Redesigning a minibinder against a bacterial HamA domain protein

The target is a bacterial anti-bacteriophage protein A/HamA C-terminal domain-containing protein.

Target sequence: MSKDEMMKHPAPLLKVRVSDFEAEPWLVAMCAGYENGEWREDQLIEHAMEWLPEFSLKYSEWSSLGASNAVKLVRKAAKALYNTEKFKNRGEFGELFLHMILRQVFGTIPAICKMHYKDSRNDTVKGFDCVHVVSKETKLELWIGEVKFYKEITSAIRDVVKELYEHIERDYLRDEFVAITNKIDNNWPHAEKLKLLLDENTSLDDIFDSVSIPILLTYDSDVINGHTKVTDDFEAEFESEVRDNWNKFKGKKLPECININLILLPLRSKEDIQKKLHEELQTWN

Starting binder: MERFTARFENGEVFSFTIEEAIEFLIDYRGIDEDDLEDLLGSLNDRDVRLFLRILLIFAFRPLSSQ

Structure prediction before any mutation:
Amino acid sequence: MSKDEMMKHPAPLLKVRVSDFEAEPWLVAMCAGYENGEWREDQLIEHAMEWLPEFSLKYSEWSSLGASNAVKLVRKAAKALYNTEKFKNRGEFGELFLHMILRQVFGTIPAICKMHYKDSRNDTVKGFDCVHVVSKETKLELWIGEVKFYKEITSAIRDVVKELYEHIERDYLRDEFVAITNKIDNNWPHAEKLKLLLDENTSLDDIFDSVSIPILLTYDSDVINGHTKVTDDFEAEFESEVRDNWNKFKGKKLPECININLILLPLRSKEDIQKKLHEELQTWN
Amino acid sequence: MERFTARFENGEVFSFTIEEAIEFLIDYRGIDEDDLEDLLGSLNDRDVRLFLRILLIFAFRPLSSQ
Repeated sequence: MSKDEMMKHPAPLLKVRVSDFEAEPWLVAMCAGYENGEWREDQLIEHAMEWLPEFSLKYSEWSSLGASNAVKLVRKAAKALYNTEKFKNRGEFGELFLHMILRQVFGTIPAICKMHYKDSRNDTVKGFDCVHVVSKETKLELWIGEVKFYKEITSAIRDVVKELYEHIERDYLRDEFVAITNKIDNNWPHAEKLKLLLDENTSLDDIFDSVSIPILLTYDSDVINGHTKVTDDFEAEFESEVRDNWNKFKGKKLPECININLILLPLRSKEDIQKKLHEELQTWN
Repeated sequence: MERFTARFENGEVFSFTIEEAIEFLIDYRGIDEDDLEDLLGSLNDRDVRLFLRILLIFAFRPLSSQ
């Protein structure tokens, strides 16, 4: 880990309330908690904005941050998300939440920036919502994430399972790996290892041994909305709700060829969060 | 003089007024005063505190070159 990679990150806001790595798929569920009788919605929005620059900027931009460009780079990060999501069409912020969660809870390292470039609108990785790696002793694991930032869990599960089957088709995956390889910043420390892993001459079976698909699903939760602080009753109801939704997800016929795992983030209101994030990004333009 | 905090995953907590954060960013981290003034002049106090907190996250990275 270089000194340039020792940048400080904000303290975690989300607390893991359910963690079950013995389950298959494994399950992690987390909660923003409450403050003064209210679910910490505004704090979650501000926390997501604190992750925005890392989410939106290429490694070379992030690593070159200095006094003369800091304000401009933060504004560029906001503009990139705004342009990519096309906020007049009610863009989704699920990818930002997925980035934040993977980084802070799972210690992943982002491999590419999916945000729109002004001069590269045809080079978008289109199938997956994030591309991160986990560095283990002698090799990299590729984490290619999917997210549904939805208010209704049943719809989120239905749609993400449908997309999984579309995205794991072998020709589609090979095309996505080429796109990822073309988007890797040459100055990124893991660039050569990841390019070697995804090389078109590497067997897909070997690649699959090193790939995981974390899935983030949000939904508006009666448990979140029915409480004003974290109590024993809240914790029991939260776990029961989360495990019921995990059972619905598990009950789908999931693809067997690739490691798929579930992250649940129950919300008070997806629509309120979306609206407030949209307003914050417009303020910074 | 209302204060706000920047909290980091290593447990460090820094507390600032808006004026203290601006002075720190300009004087100790060399942020361009004109760039900062241009942006902050258009924001309400909540958005000023949020933007300053984001810049403070950047400001605590080690300087990479002279």

All structures and binding effects described here are predicted by computation, and none has been measured.

The first step is Phe8Val/Leu50His. The binder's Phe8 rests against target Lys8, and its Leu50 against target Glu46, Met49, Glu280 and Trp284. The probable effect is a large impairment. No reliable binding arrangement emerges, so either mutation could be responsible, though polar histidine may be a poor neighbor for methionine and tryptophan. The starting binder remains the parent sequence.

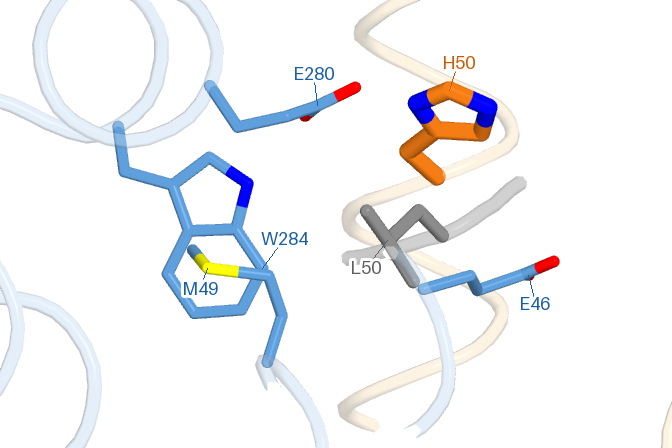
Leu50His near target Glu46, Met49, Glu280 and Trp284, with the old side chain gray, the new one orange and the target's residues blue. Only one of the repeated predictions is pictured each time, with dashes for its possible hydrogen bonds; the discussion ignores those that don't recur across predictions.

Next comes Arg7Lys/Phe58Val. Binder Arg7 makes a backbone hydrogen bond with target Ala11, while Phe58 lies against target Pro53, Trp62, Leu65 and Val74. The computed result is tighter binding. Lys7 keeps the backbone bond, Val58 only grazes target Leu65, and binder Arg53 settles against target Glu50. A smaller side chain may let the helix sit more comfortably, though the contacts do not establish this. Both mutations enter the parent sequence.

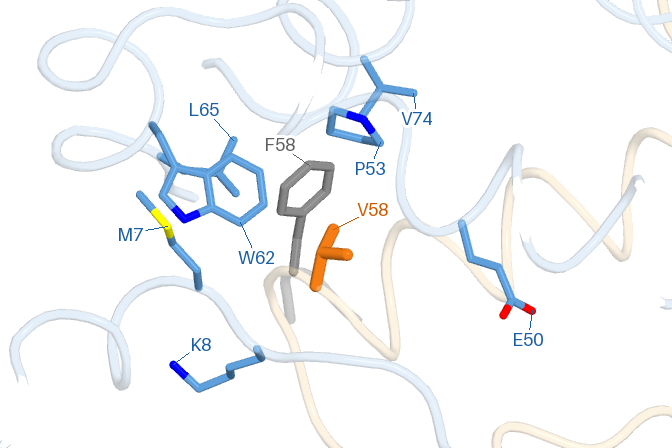
Phe58Val with target Pro53, Trp62, Leu65 and Val74.

Consider Ile54Val/Ser65Met. Binder Ile54 touches target Met49, Glu50, Pro53, Val74 and Trp284, whereas Ser65 has no lasting contact. The pair is predicted to help binding. Val54 keeps every partner except Met49, and Met65 stays off the interface. Binder Asp35 gains target Lys72, and binder Leu39 gains target Trp284, so trimming position 54 may allow a closer fit elsewhere. Both mutations are kept.

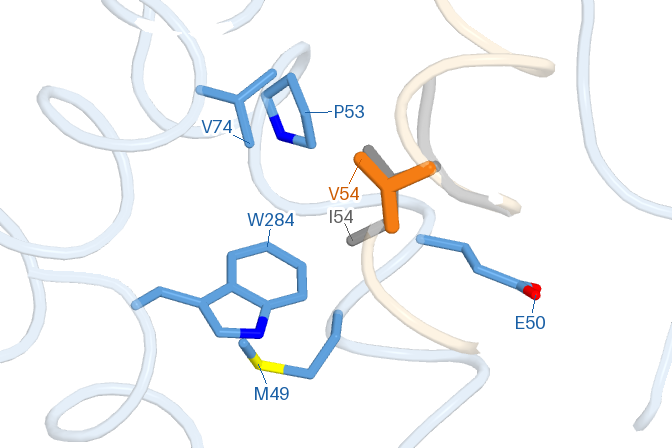
Ile54Val with target Met49, Glu50, Pro53, Val74 and Trp284.

In Glu9Tyr/Leu43Tyr, two binder loop residues become aromatic. Glu9 lies against target His9 and hydrogen-bonds to it, including backbone to backbone, and Leu43 touches target Thr283. A large impairment is probable. The model finds no convincing placement for the binder, perhaps because one of these sites cannot accommodate a ring. The parent sequence stands.

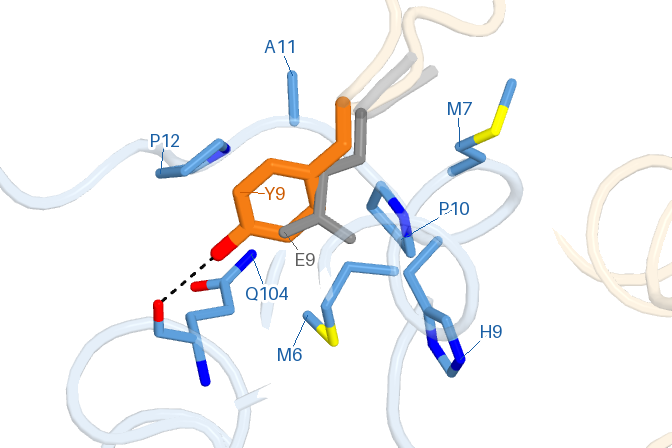
Glu9Tyr near target His9, Pro10 and Ala11.

The next step is Leu39Arg/Val58Pro. Binder Leu39 touches target Arg75 and Trp284, and Val58 by now reaches target Pro53, Trp62, Leu65 and Val74. Binding is computed to be weaker. Arg39 hydrogen-bonds to the backbone of target Thr283 and Asn285 but brings a positive charge close to Arg75. Pro58 retains only Leu65 and may distort its helix. These costs plausibly outweigh the new bonds, and the pair is dropped.

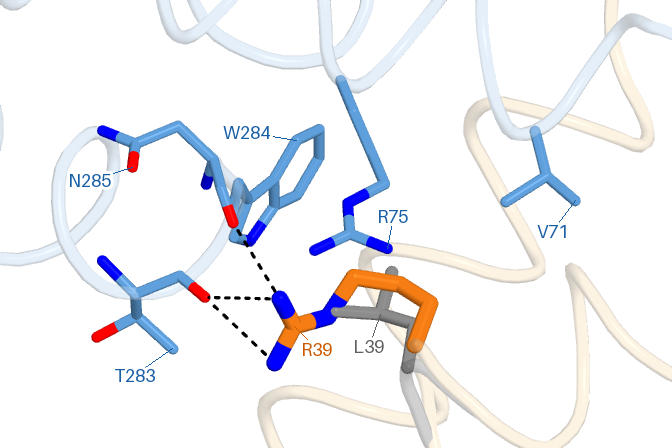
Leu39Arg with target Val71, Arg75, Thr283, Trp284 and Asn285.

Now take Phe8Arg/Arg46Lys. Binder Phe8 leans on target Lys8, and binder Arg46 forms salt bridges with target Glu46 and Glu280. The pair is predicted to hurt binding badly. Arg8 turns to the backbone of target Glu5 and Met6, and the binder's bonds to target Ala11 and Lys8 disappear. Lys46 makes neither bridge, suggesting that arginine's reach and broad charged tip matter as well as its charge. Neither mutation is kept.

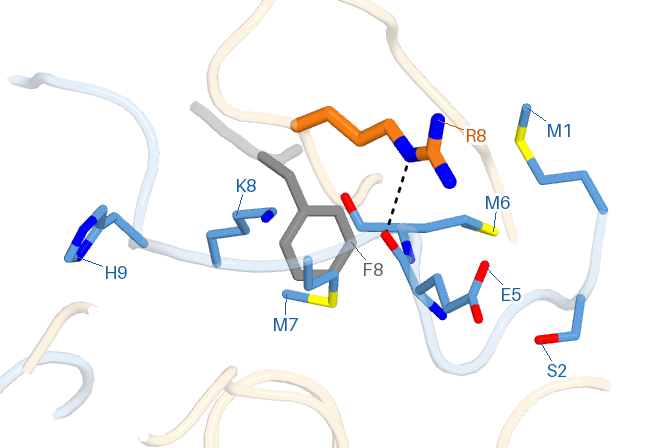
Phe8Arg with target Glu5, Met6, Met7 and Lys8.

Glu9Asp/Leu55Tyr changes the binder's partner for target His9, along with a leucine that touches target Ala70 and Val71. The probable outcome is a large impairment. Asp9 keeps the backbone bond to His9 but loses the other hydrogen bond. Tyr55 trades Ala70 for Val74, while binder Phe51 loses target Val71 and Arg75, as though the new ring crowds it. The parent sequence is unchanged.

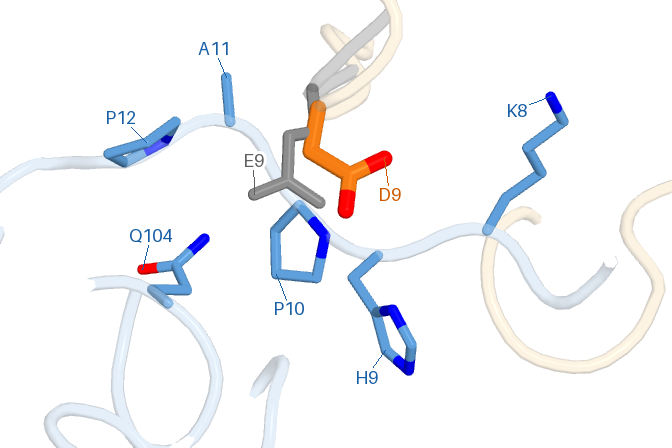
Glu9Asp near target Lys8, His9 and Pro10.

Ala59Tyr/Phe60Lys alters two binder residues that have no stable hold on the target in the parent sequence. The calculation gives weaker binding. Tyr59 reaches target Leu65, Gly66 and Ala67, and Lys60 brushes target Met6 and Lys8. Added contact is evidently no guarantee of a gain, and placing one lysine near another may be unfavorable. The pair is discarded.

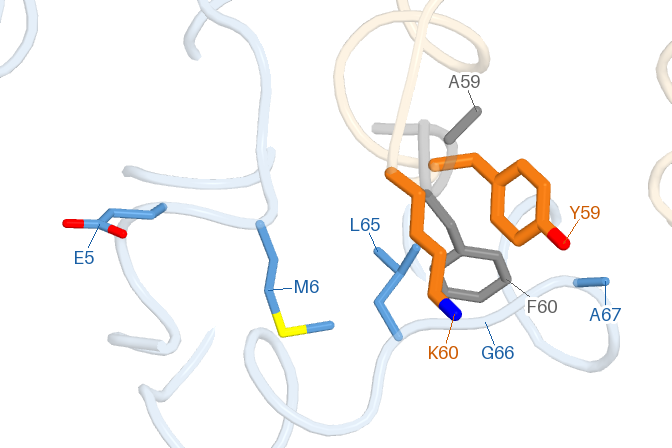
Ala59Tyr/Phe60Lys with target Glu5, Met6, Leu65, Gly66 and Ala67.

Turn to Phe51Tyr/Ile57Gly. Binder Phe51 sits among target Val71, Val74, Arg75 and Trp284, and Ile57 touches target Pro10 and Glu50. The prediction is that this hurts binding greatly, and no dependable complex forms. Tyrosine may bury a hydroxyl without a partner, while glycine removes a side chain and tends to loosen helices. Both are set aside.

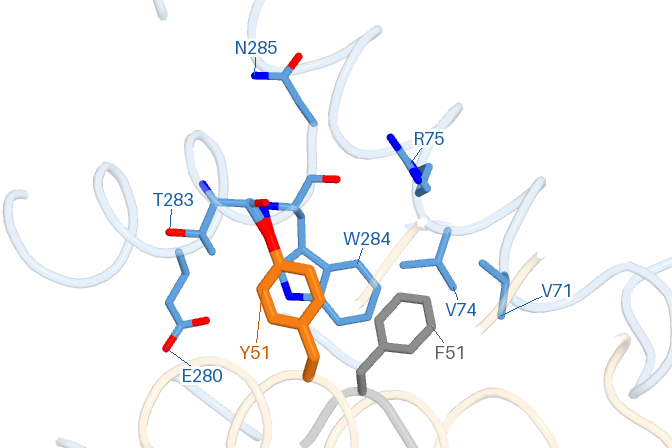
Phe51Tyr near target Val71, Val74, Arg75 and Trp284.

Phe51Ile/Ile57Tyr revisits those positions, with the same original contacts. It is a probable wash. Ile51 keeps only target Trp284, but Tyr57 spreads over target Met7, Lys8, His9, Pro10 and Glu50 and makes a backbone hydrogen bond with Lys8. A loss at one site may offset a gain at the other. The parent sequence is retained.

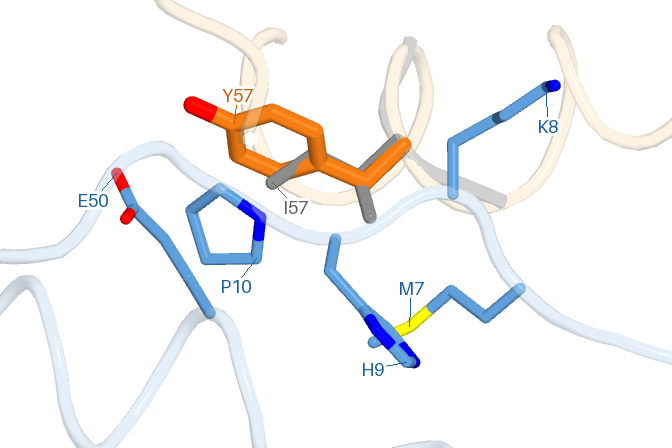
Ile57Tyr with target Met7, Lys8, His9, Pro10 and Glu50.

Next is Leu50Lys/Val54Ile. Binder Leu50 touches target Glu46, Met49 and Trp284, and Val54 touches target Glu50, Pro53, Val74 and Trp284. Computed binding is far weaker. Lys50 forms salt bridges with target Glu46 and Glu280 but abandons Met49 and Trp284, while Ile54 regains Met49. Isoleucine was workable in the starting binder, so the likelier culprit is the loss of nonpolar packing at position 50. Neither mutation is adopted.

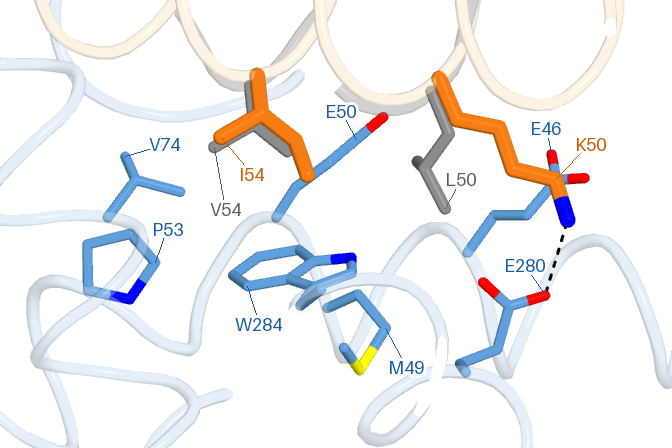
Leu50Lys/Val54Ile with target Glu46, Met49, Pro53, Glu280 and Trp284.

Consider Leu43Gly/Ile57Arg. Binder Leu43 rests on target Thr283, and Ile57 on target Pro10 and Glu50. The pair is expected to hurt binding severely. Gly43 hardly reaches Thr283, and Arg57 leaves Glu50 for target Lys8, His9 and Pro10, bonding to the His9 backbone. Binder Leu39 also loses target Trp284, so glycine may unsettle the neighboring helix. The parent sequence stays.

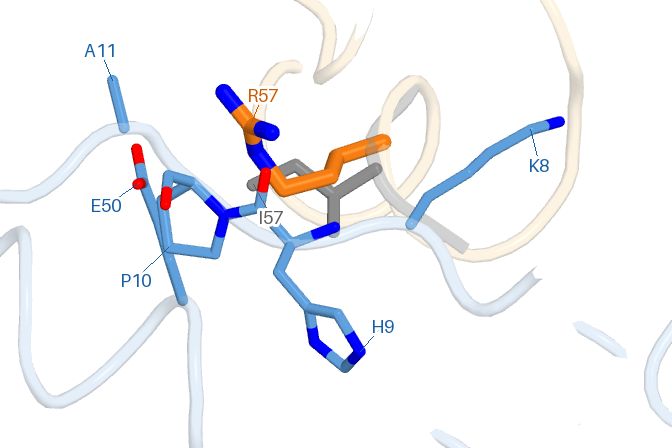
Ile57Arg with target Lys8, His9, Pro10 and Glu50.

In Leu39Phe/Ala59Val, the binder's leucine lies against target Arg75 and Trp284, and its alanine has no persistent partner. This is a probable improvement. Phe39 keeps both partners and Val59 acquires none, while the salt bridge from binder Asp38 to target Arg75 is lost. A flat ring may suit the faces of arginine and tryptophan, although valine could also contribute. Both mutations join the parent sequence.

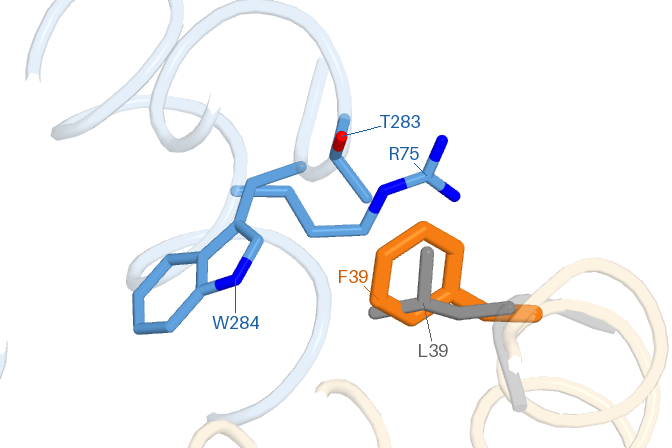
Leu39Phe with target Arg75, Thr283 and Trp284.

Asp32Gly/Asp35Asn removes two negative charges from the binder. Asp32 grazes target Ala67, and Asp35 touches target Val71 and Lys72. The computation points to weaker binding. Gly32 still only grazes Ala67, while Asn35 loses Lys72 and merely skims target Ser68 and Val71. Reduced attraction to the lysine is a plausible cause. The pair is left behind.

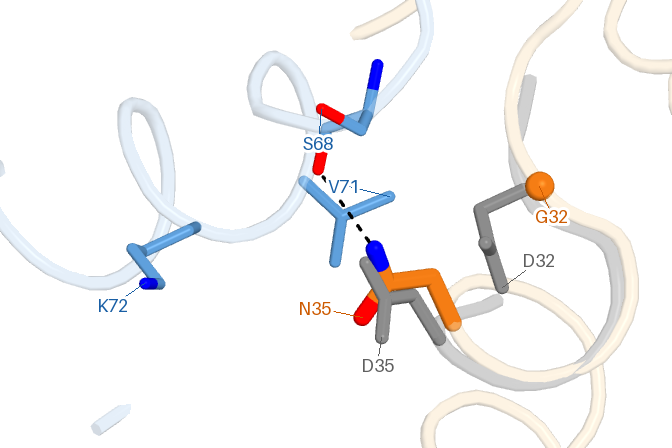
Asp32Gly/Asp35Asn with target Ser68, Val71 and Lys72.

Now take Phe8Gln/Leu43Pro. Binder Phe8 lies on target Lys8, and Leu43 now only brushes target Thr283. The pair is predicted to hurt binding greatly. The binder shifts, Gln8 moves to target Met7, Pro43 has no lasting contact, and binder Glu9 loses a hydrogen bond to target His9. Phe8 may hold its strand in place, though proline could also disturb the fold. Neither is kept.

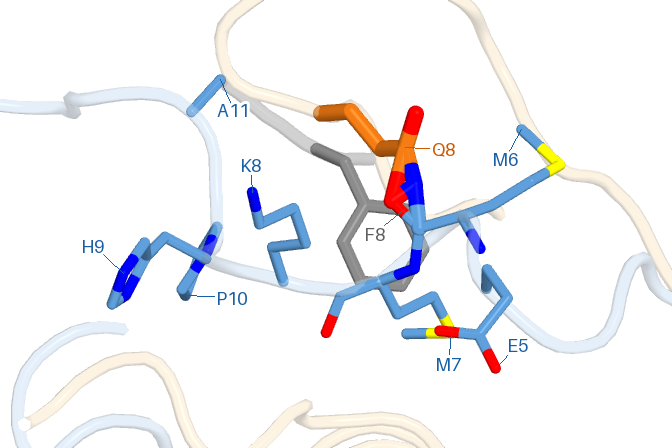
Phe8Gln near target Met7, Lys8 and His9.

Leu55Met/Phe60Asn follows. Binder Leu55 touches target Ala70, Val71 and Val74, and Phe60 is in faint contact with target Lys8. A large impairment is probable. No trustworthy complex is obtained, so contacts cannot explain the result, but leucine's branched shape or the phenylalanine ring may be needed. The parent sequence carries on.

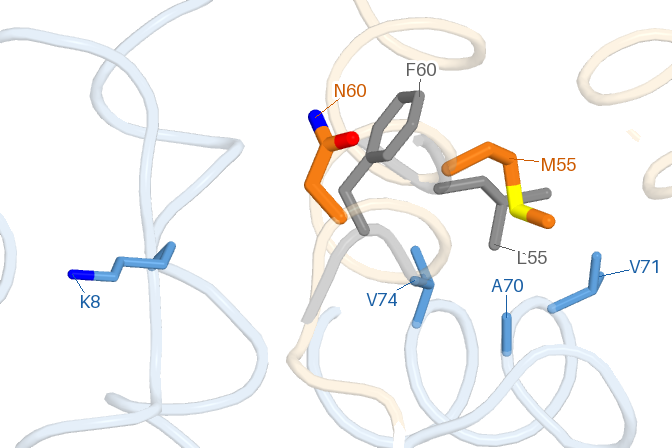
Leu55Met/Phe60Asn near target Lys8, Ala70, Val71 and Val74.

Next comes Leu36Phe/Asp47Ala. Binder Leu36 touches target Val71, while Asp47 touches target Thr283 and sits near the like-charged target Glu280. Computed binding is tighter. Phe36 keeps Val71, and Ala47 makes no regular contact, presumably relieving the repulsion. Binder Asp32 also gains a backbone bond with target Ala67, and binder Glu33 reaches target Ser68 and Asn69. Either mutation may be responsible, and both are kept.

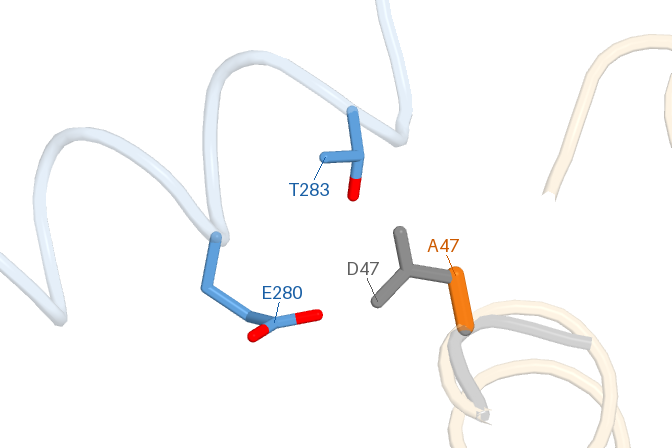
Asp47Ala with target Glu280 and Thr283.

The best design overall, predicted to bind far better than the start, carries Arg7Lys/Leu36Phe/Leu39Phe/Asp47Ala/Ile54Val/Phe58Val/Ala59Val/Ser65Met.

Final binder: MERFTAKFENGEVFSFTIEEAIEFLIDYRGIDEDDFEDFLGSLNDRAVRLFLRVLLIVVFRPLSMQ

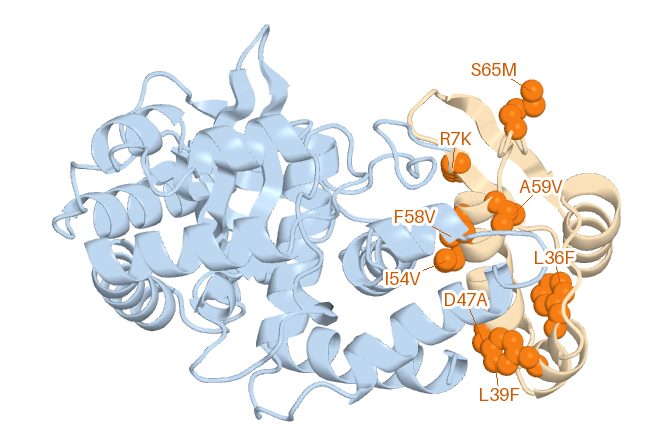
The final complex, with the target pale blue, the binder pale orange and side chains that differ from the start shown as orange spheres.

Because mutations came in pairs, preferences at single positions remain inferences. The predictions favor a nonpolar face on the binder's third helix, with Leu50, Phe51 and Leu55 and compact valines at 54 and 58, covering target Met49, Pro53, Trp62, Val71, Val74 and Trp284. Beside it, they favor binder Phe36 against target Val71 and binder Phe39 against target Arg75 and Trp284.

At the edges, the favored designs use binder Arg46 and Arg53 to meet target Glu46, Glu50 and Glu280. Binder residues 7 and 9 pair through their backbones with target Ala11 and His9, with phenylalanine at 8 and glutamate at 9 preferred. The predictions argue against polar or charged residues at binder positions 8 and 50, positive charge beside target Arg75, negative charge beside target Glu280, and glycine or proline in the binding helix or at binder position 43.